# Shaping a nanobody against a short chain dehydrogenase

The target was a short chain dehydrogenase from Bacillales, possibly just one domain of it: MDKSIHFEMVEIRPFMMGRDVVFLVTGGTAHIGASATAYVTNDQDVQVEVLALPGHREGPLAAELAETACRTLGRTVAVLAGIHLDQPSRQDIETVVAEAKRKMSQMLDQWNNGQK

The starting binder was a nanobody (VHH): QVQLVESGGGLVQAGGSLRLSCAASGYTSSILMIGWFRQAPGKEREGVAAMLVSSGNALYADSVKGRFTISRDKGKNTVYLQMDSLKPEDTATYYCAARLITNTSGTFDHWGQGTQVTVSS

Folding the sequences together gives this model.
């Protein structure tokens, strides 16, 4: 059905650094709000380090996206997140978060299938 | 049930303007997003502009930023798309669509019938 088209609220763009990857996660009038780096430890655990700039709430999202990508790809992942809406409601924030998670999951599925 | 009725389509010369209207009725308090999609012959339907109903925040496709403006009336039951600096590539059927609060998939649940916009060179 052509009626299932999504409206893109969030963009995720990958940039390779060797075998590792940086994701830019942007939305609205984007500017950097938080970063997170996830990596696999010697114990096969995933650790995440988060930096959230003052007044910005993207920290938890950046952390979750980085962790998810790291677990899926088995590589170090950095996420730079900047999603800014003017005076968003709680519902707006929840929607943006859900959309970002959905797009990351979709991108990671395509990543594994599209490696050539 | 949410019902959406579009109006305001027509024929316009390149560089001209049109304003589309979308009247929403029914259970409108259940709407998370309301917006505009378009489909040109032989092309896939694409998002143009949307409004987050709770806050009134607007989102735009890159191809229309600076040219199109989404807005709503005081009653918040009518959403408008002001289309300025129209180009022939804006020619399409324009659809109003609504995404419900309960929809977590990112798809739109209700669609209008569409209104034709034709931009002549």
């Amino acid at each position: 059905m052509d009626k299932s088209i999504h409206f893109e609220m969030v963009e995720i763009r990958p940039f390779m650094m060797g075998r590792d990857v940086v994701f830019l996660v942007t939305g609205g009038t984007a500017h950097i709000g938080a970063s997170a780096t996830a990596y696999v430890t010697n114990d096969q655990d995933v650790q995440v380090e988060v930096l959230a700039l003052p007044g910005h709430r993207e920290g938890p999202l950046a952390a979750e996206l980085a962790e998810t990508a790291c677990r899926t790809l088995g590589r170090t992942v950095a996420v730079l997140a900047g999603i800014h809406l003017d005076q968003p409601s709680r519902q707006d924030i929840e929607t943006v978060v859900a959309e970002a998670k959905r797009k990351m999951s979709q991108m990671l599925d395509q990543w594994n299938n599209g490696q050539k | 049930q949410v019902q959406l009725v579009e109006s305001g389509g027509g024929l316009v010369q390149a560089g001209g303007s049109l304003r589309l209207s979308c009247a929403a009725s029914g259970y409108t308090s259940s709407i998370l997003m309301i917006g505009w999609f378009r489909q040109a012959p032989g092309k896939e339907r694409e998002g143009v502009a949307a409004m987050l109903v709770s806050s009134g925040n607007a989102l735009y496709a890159d191809s229309v930023k600076g040219r199109f403006t989404i807005s709503r009336d005081k009653g918040k039951n009518t959403v408008y798309l002001q289309m300025d600096s129209l180009k022939p590539e804006d020619t399409a059927t324009y659809y109003c669509a609504a995404r419900l609060i309960t929809n977590t998939s990112g798809t739109f649940d209700h669609w209008g019938q569409g209104t034709q916009v034709t931009v002549s060179s």

The target site included a stretch near the N-terminus, from Lys3 to Met9, and a loop from Leu85 to Ser89. Gln91, Asp92, Thr95, Glu99 and Arg102 offered a polar helical surface, and Arg13 and Gly28 completed the site. Residues are numbered sequentially along each chain, not by an antibody scheme.

All structures and binding outcomes here were predicted by computer, and none was measured. At each step, a script made substitutions in the incumbent, the best design so far. The starting nanobody had no reliably predicted position on the target.

## Step 1: Asparagine 57 to aspartate, serine 105 to alanine

Changing asparagine 57 to aspartate in CDR2 and serine 105 to alanine in CDR3 was predicted to be damaging. Neither design docked convincingly, so contacts could not explain the difference. The starting design stayed.

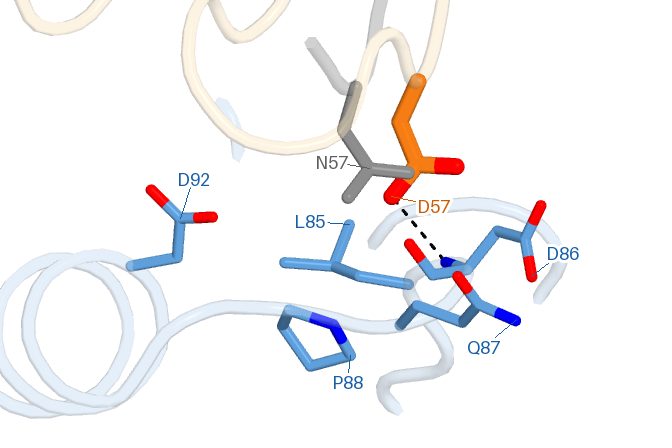
Asparagine 57 to aspartate, with the old side chain gray, the new one orange, and target residues including Leu85, Asp86 and Asp92 blue. The close-ups each come from a single predicted structure, whose polar contacts are dashed; the text follows the consensus of the predictions, so the two can differ.

## Step 2: Leucine 52 to tyrosine

With leucine 52 changed to tyrosine in CDR2, predicted binding was weaker. Tyrosine is bulkier and more polar, but without a dependable structure of either complex, the cause remained open. Leucine was kept.

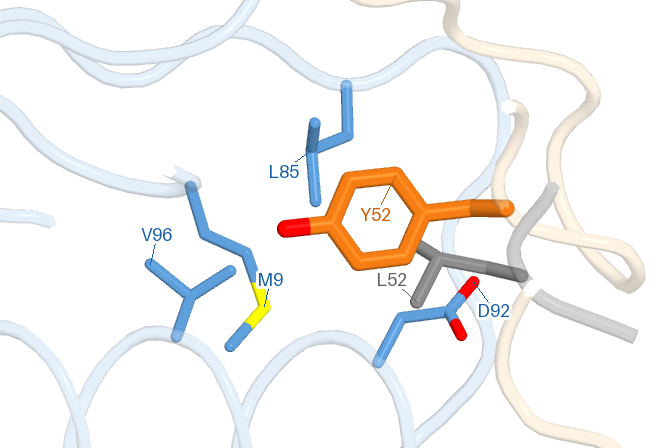
Leucine 52 to tyrosine, with target Met9, Leu85, Asp92 and Val96.

## Step 3: Phenylalanine 108 to proline

Phenylalanine 108 to proline, in CDR3, was predicted to be tolerated, with about the same result as the incumbent, and was not adopted. Since neither design had a settled interface, this said little about the value of the aromatic ring.

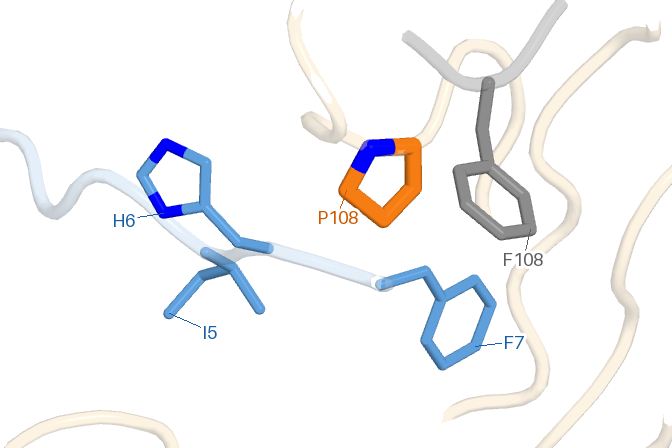
Phenylalanine 108 to proline, with target Ile5, His6 and Phe7.

## Step 4: Serine 105 to valine, threonine 107 to arginine

Two CDR3 substitutions, serine 105 to valine and threonine 107 to arginine, made the modelled interaction far stronger. The nanobody now took up a defined position, with Val105 making a backbone hydrogen bond to target His6 and Arg107 resting against target Ile5.

Arginine's long hydrocarbon stem can cover a nonpolar neighbor, which may have helped CDR3 settle along the target's N-terminal stretch. Neither substitution was tested alone, so the credit belonged to the pair. Both entered the new incumbent.

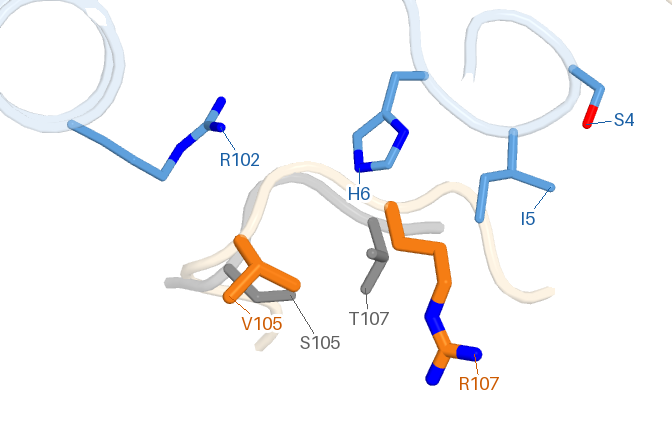
Serine 105 to valine and threonine 107 to arginine, with target Ser4, Ile5, His6 and Arg102.

## Step 5: Leucine 32 to threonine

Leucine 32 to threonine, in CDR1, was predicted to be severely damaging. Leu32 had leaned on target Gln91, whereas the variant could no longer be placed reliably. The shorter, more polar threonine probably could not cover the same patch of helix. The incumbent stood.

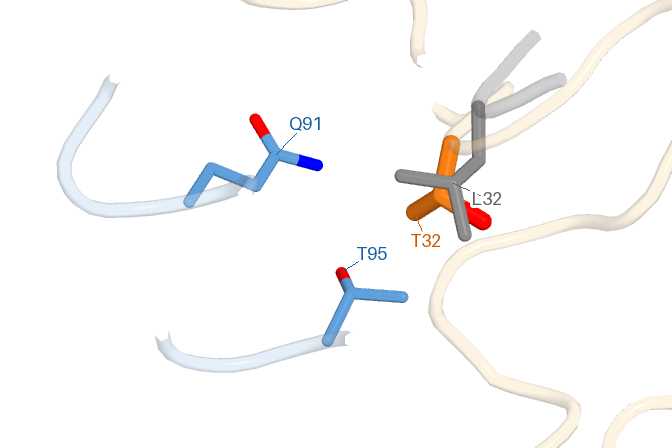
Leucine 32 to threonine, with target Gln91 and Thr95.

## Step 6: Serine 54 to asparagine

After serine 54 was changed to asparagine in CDR2, the nanobody was predicted to bind worse. Ser54 had hydrogen-bonded to target Ser89, while asparagine found no lasting partner, perhaps because its longer side chain misplaced the polar group. Elsewhere, binder Arg107 gained contact with target His6, and binder Met33 lost contact with target Met9. Serine stayed.

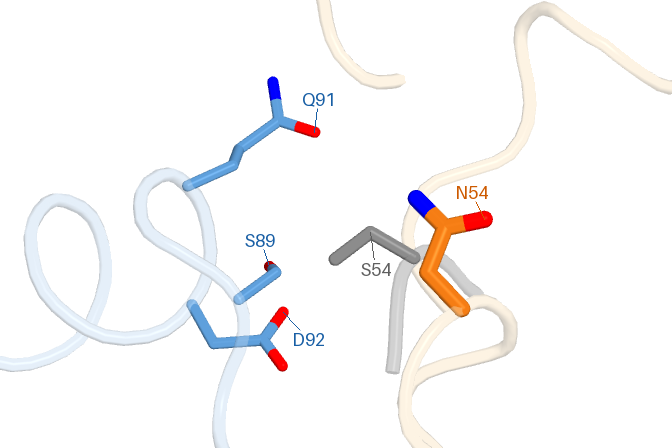
Serine 54 to asparagine, with target Ser89, Gln91 and Asp92.

## Step 7: Asparagine 57 to lysine

Changing asparagine 57 to lysine left predicted binding much weaker. Asn57 had nestled against target Leu85 and hydrogen-bonded to the backbone of target Asp86. With lysine, no clear binding position remained, suggesting that a long, charged chain could not replace the compact amide. The substitution was dropped.

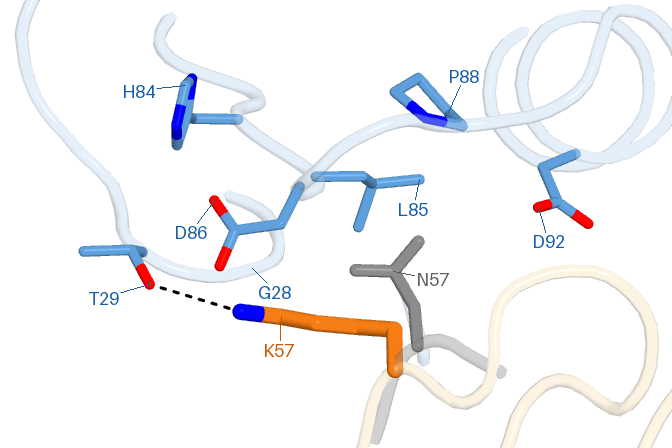
Asparagine 57 to lysine, with target residues including Gly28, Leu85, Asp86 and Asp92.

## Step 8: Leucine 32 to threonine, threonine 104 to phenylalanine

Combining leucine 32 to threonine with threonine 104 to phenylalanine, in CDR3, was predicted to be highly damaging. In the incumbent, Leu32 lay against target Gln91 and Thr104 only grazed target Arg102. The variant had no dependable placement and was discarded. Thr32 alone had already caused a large loss, so the effect of Phe104 was unreadable.

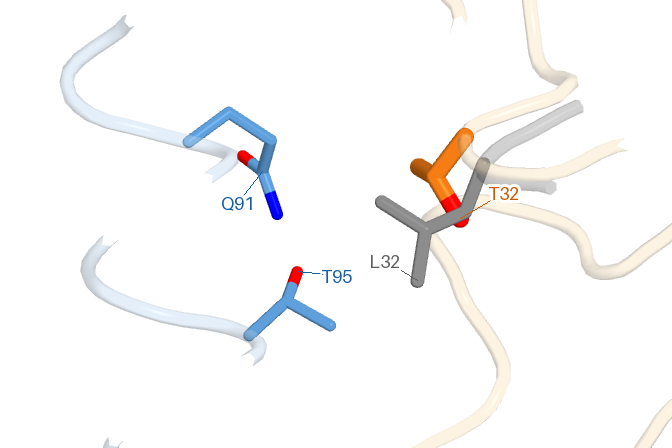
Leucine 32 to threonine, shown beside target Gln91 and Thr95.

## Step 9: Phenylalanine 108 to tyrosine

Phenylalanine 108 to tyrosine was predicted to be advantageous. Phe108 had touched target Ile5, His6 and Phe7, with a backbone-to-backbone hydrogen bond to Ile5. Tyr108 stayed against target Phe7 and hydrogen-bonded to its backbone. Tyrosine plausibly suited this spot because it kept the ring while adding a hydroxyl able to pair with exposed backbone.

Other contacts shifted too. Binder Leu32 reached target Thr95, binder Phe37 moved from target Ser4 and His6 to Phe7, and binder Arg45 traded a hydrogen bond to the target's Ser4 backbone for contact with Ile5. This design became the incumbent.

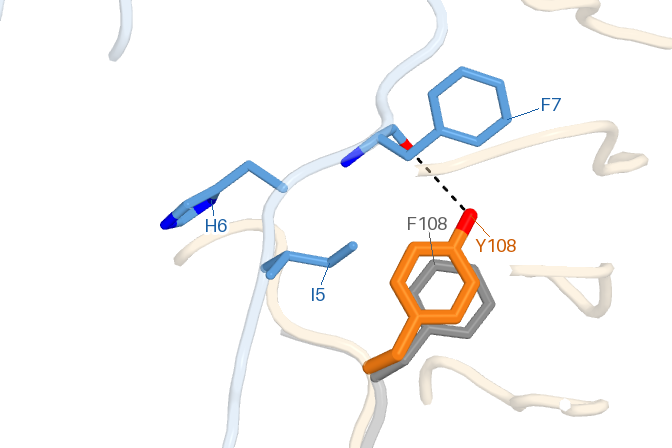
Phenylalanine 108 to tyrosine, with target Ile5, His6 and Phe7.

## Step 10: Leucine 52 to arginine, tyrosine 108 to tryptophan

With leucine 52 changed to arginine and tyrosine 108 to tryptophan, the modelled interaction got far weaker. Leu52 had sat against target Met9 and Asp92, and Tyr108 against target Phe7. The variant lost its defined position and was rejected. Either a charge beside the target's methionine or a larger ring lacking the hydroxyl could have been responsible.

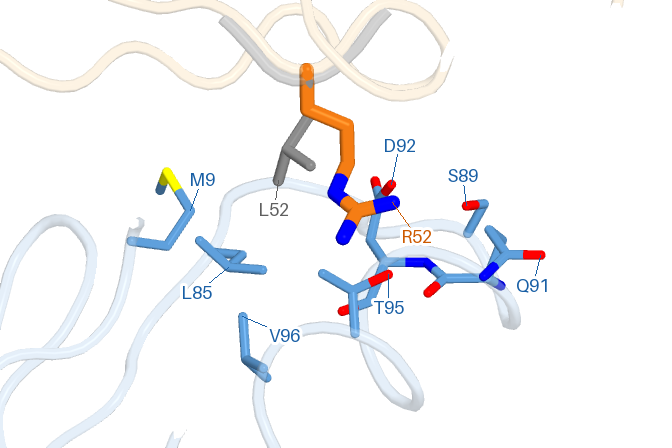
Leucine 52 to arginine, overlaid on the earlier design's pose, with target residues including Met9, Leu85 and Asp92.

## Step 11: Alanine 50 to serine, leucine 52 to proline

The variant carrying alanine 50 to serine and leucine 52 to proline, both in CDR2, was predicted to bind much worse. Ala50 had contacted target Phe7, and Leu52 target Met9 and Asp92, but the new complex was too uncertain to read. Serine adds polarity and proline constrains the backbone, so either might have spoiled this largely nonpolar patch. Neither was kept.

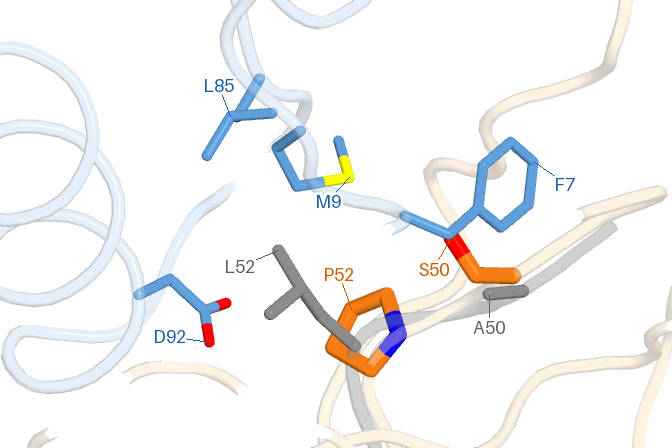
Alanine 50 to serine and leucine 52 to proline, overlaid on the earlier design's pose, with target Phe7, Met9, Leu85 and Asp92.

## Step 12: Serine 55 to threonine

Serine 55 to threonine, in CDR2, made predicted binding far weaker. Ser55 had hydrogen-bonded to target Asp92. Although threonine also carries a hydroxyl, the variant failed to dock convincingly, possibly because the extra methyl group crowded the site or altered the loop. The incumbent remained.

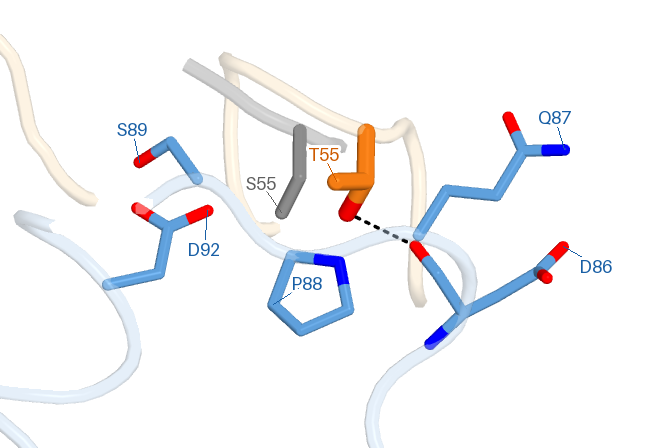
Serine 55 to threonine, with target Asp86, Gln87, Pro88, Ser89 and Asp92.

## Step 13: Serine 55 to glycine

Serine 55 to glycine was predicted to be damaging, though less so than threonine. Gly55 merely brushed target Asp92, without the hydrogen bond. Binder Phe37 and Arg107 picked up target Ser4 and Ile5, respectively, while binder Arg45 let go of Ile5. Together, the two substitutions at position 55 suggested a need for a hydroxyl without added bulk. Serine was retained.

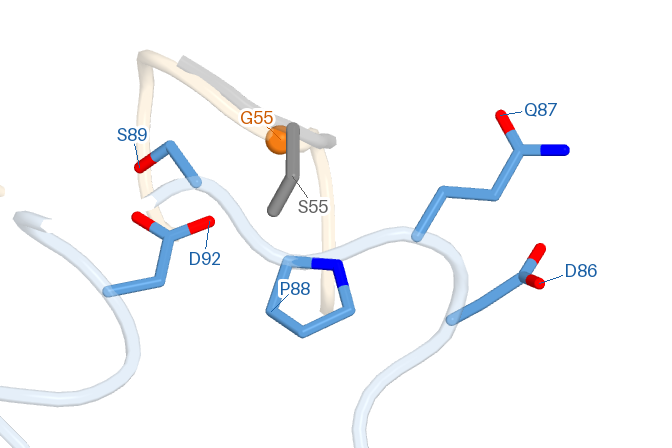
Serine 55 to glycine, with target Asp86, Gln87, Pro88, Ser89 and Asp92.

## Step 14: Leucine 59 to valine

With leucine 59 changed to valine in CDR2, the nanobody was predicted to bind better. Leu59 had touched target Phe7, Glu8 and Met9. Valine kept only the hydrophobic partners, Phe7 and Met9, and may have fitted them more neatly.

Binder Phe37 regained target Ser4 and His6, and binder Arg45 swapped target Ile5 for its earlier hydrogen bond to the Ser4 backbone. Binder Leu32 lost target Thr95, and binder Arg99 lost a salt bridge to target Glu8. Val59 joined the incumbent.

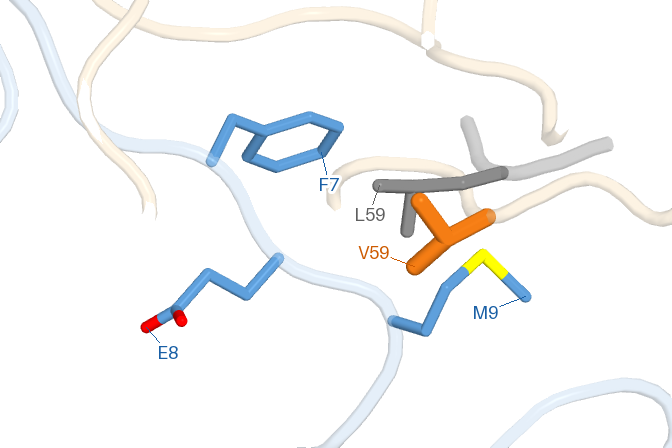
Leucine 59 to valine, with target Phe7, Glu8 and Met9.

## Step 15: Arginine 99 to lysine

Arginine 99 to lysine, in CDR3, weakened the modelled interaction. Binder Arg99 had formed a salt bridge with target Glu99 while lying near the like-charged target Arg102. Lysine bridged to both Glu8 and Glu99 on the target, and binder Leu32 regained target Thr95.

Those apparent gains did not explain the result. Binder Thr104 did lose its backbone hydrogen bond to target Arg102, which may have contributed. Arginine stayed.

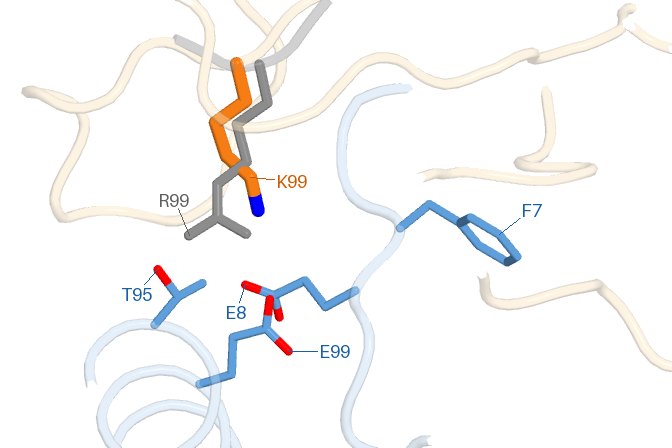
Arginine 99 to lysine, with target Phe7, Glu8, Thr95 and Glu99.

## Step 16: Asparagine 57 to tyrosine

Asparagine 57 to tyrosine was predicted to be strongly damaging. Asn57 had fitted against target Leu85 and the Asp86 backbone, but the variant had no trustworthy placement and was set aside. Uncharged tyrosine thus fared like lysine, pointing to size or the lost amide more than to charge.

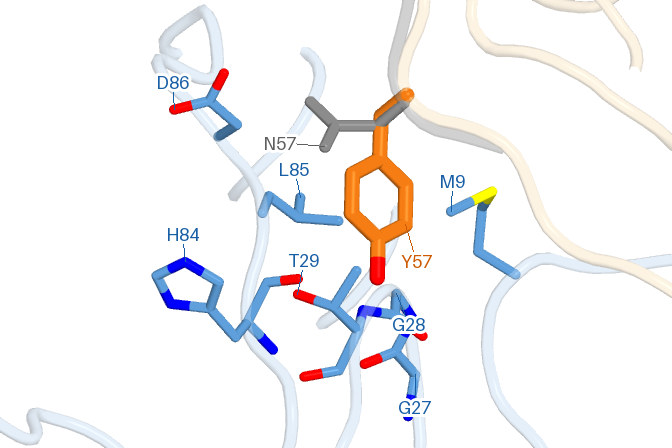
Asparagine 57 to tyrosine, overlaid on the earlier design's pose, with target residues including Met9, Gly28, Leu85 and Asp86.

## Step 17: Serine 54 to methionine, asparagine 57 to arginine

After serine 54 was changed to methionine and asparagine 57 to arginine, predicted binding was much weaker. The incumbent's Ser54 hydrogen-bonded to target Ser89 and Asp92, and its Asn57 to the target's Asp86 backbone. The variant found no settled position. The two effects could not be separated, though both sites had already responded poorly to larger residues. The incumbent held.

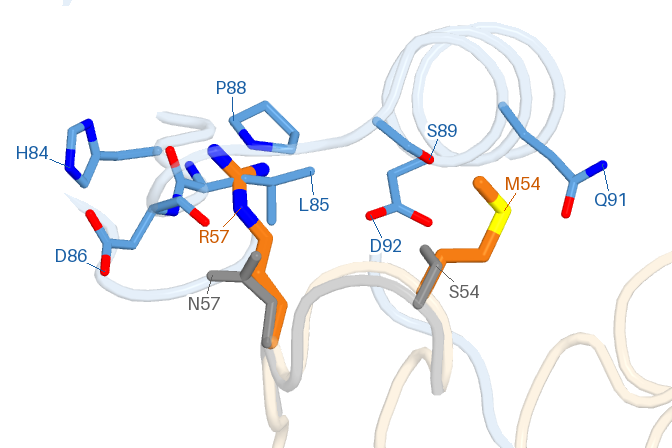
Serine 54 to methionine and asparagine 57 to arginine, overlaid on the earlier design's pose, with target residues including Leu85, Asp86, Ser89 and Asp92.

## Step 18: Threonine 104 to aspartate

Changing threonine 104 to aspartate gave a design predicted to bind worse. Thr104 had made a backbone hydrogen bond to target Arg102, whereas aspartate held no steady contact despite its complementary charge. Binder Val105 instead met target Glu99 and Arg102, binder Arg99 no longer lay near that arginine, and binder Arg45 lost its bond to target Ser4. CDR3 may have rearranged unfavorably. Threonine was kept.

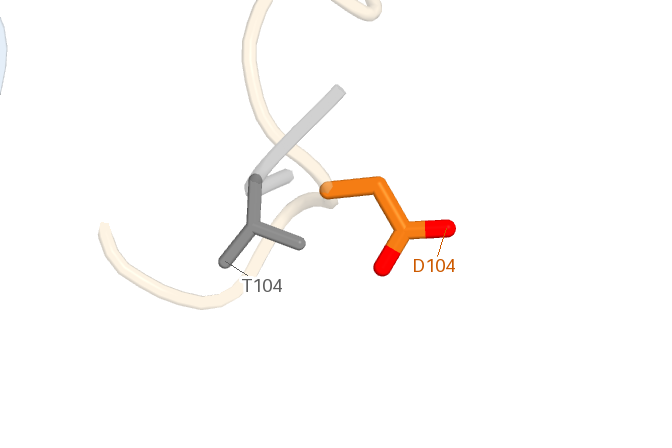
Threonine 104 to aspartate, with no target residue near enough to be drawn.

## The final design

The best design overall came from step 14: QVQLVESGGGLVQAGGSLRLSCAASGYTSSILMIGWFRQAPGKEREGVAAMLVSSGNAVYADSVKGRFTISRDKGKNTVYLQMDSLKPEDTATYYCAARLITNTVGRYDHWGQGTQVTVSS

It carried serine 105 to valine, threonine 107 to arginine, phenylalanine 108 to tyrosine and leucine 59 to valine. It was predicted to bind far better than the start, with a confidently modelled interface.

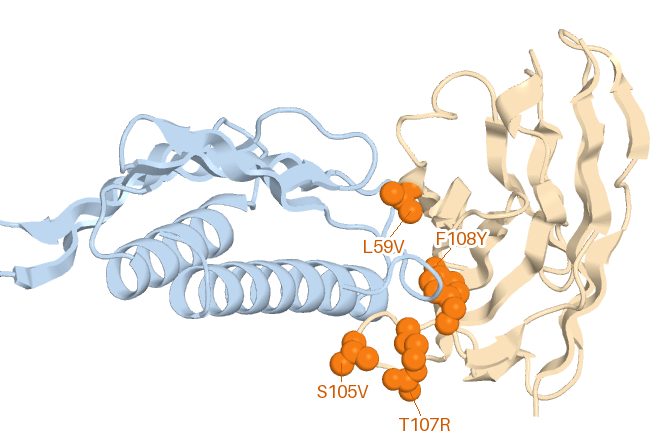
The whole final complex, with the target pale blue, the binder pale orange, and side chains that differ from the start as orange spheres.

## What this target wants from a binder

Along the target's Ser4 to Met9 stretch, the predictions favored nonpolar packing combined with hydrogen bonds to the backbone. On the binder, that meant tyrosine at 108, a compact valine at 59, and Val105 and Arg107 as a pair. Framework residues Phe37, Arg45, Ala61 and Trp111 also lined this stretch, and binder Asp62 formed a salt bridge with target Arg13, though none of these was varied.

Facing target Leu85 to Asp92, the predictions favored small polar side chains in CDR2: serines at 54 and 55 and asparagine at 57. They also favored leucine at binder position 52 against target Met9 and Asp92, leucine at 32 against target Gln91, arginine at 99 opposite target Glu99, and threonine at 104 beside target Arg102.

The changes to avoid, by these predictions, were extra bulk at binder positions 54, 55 and 57, loss of the hydroxyl at 55, and replacement of either leucine. Matching charges was not enough either: lysine at 57 and aspartate at 104 both weakened predicted binding despite opposite charges nearby on the target.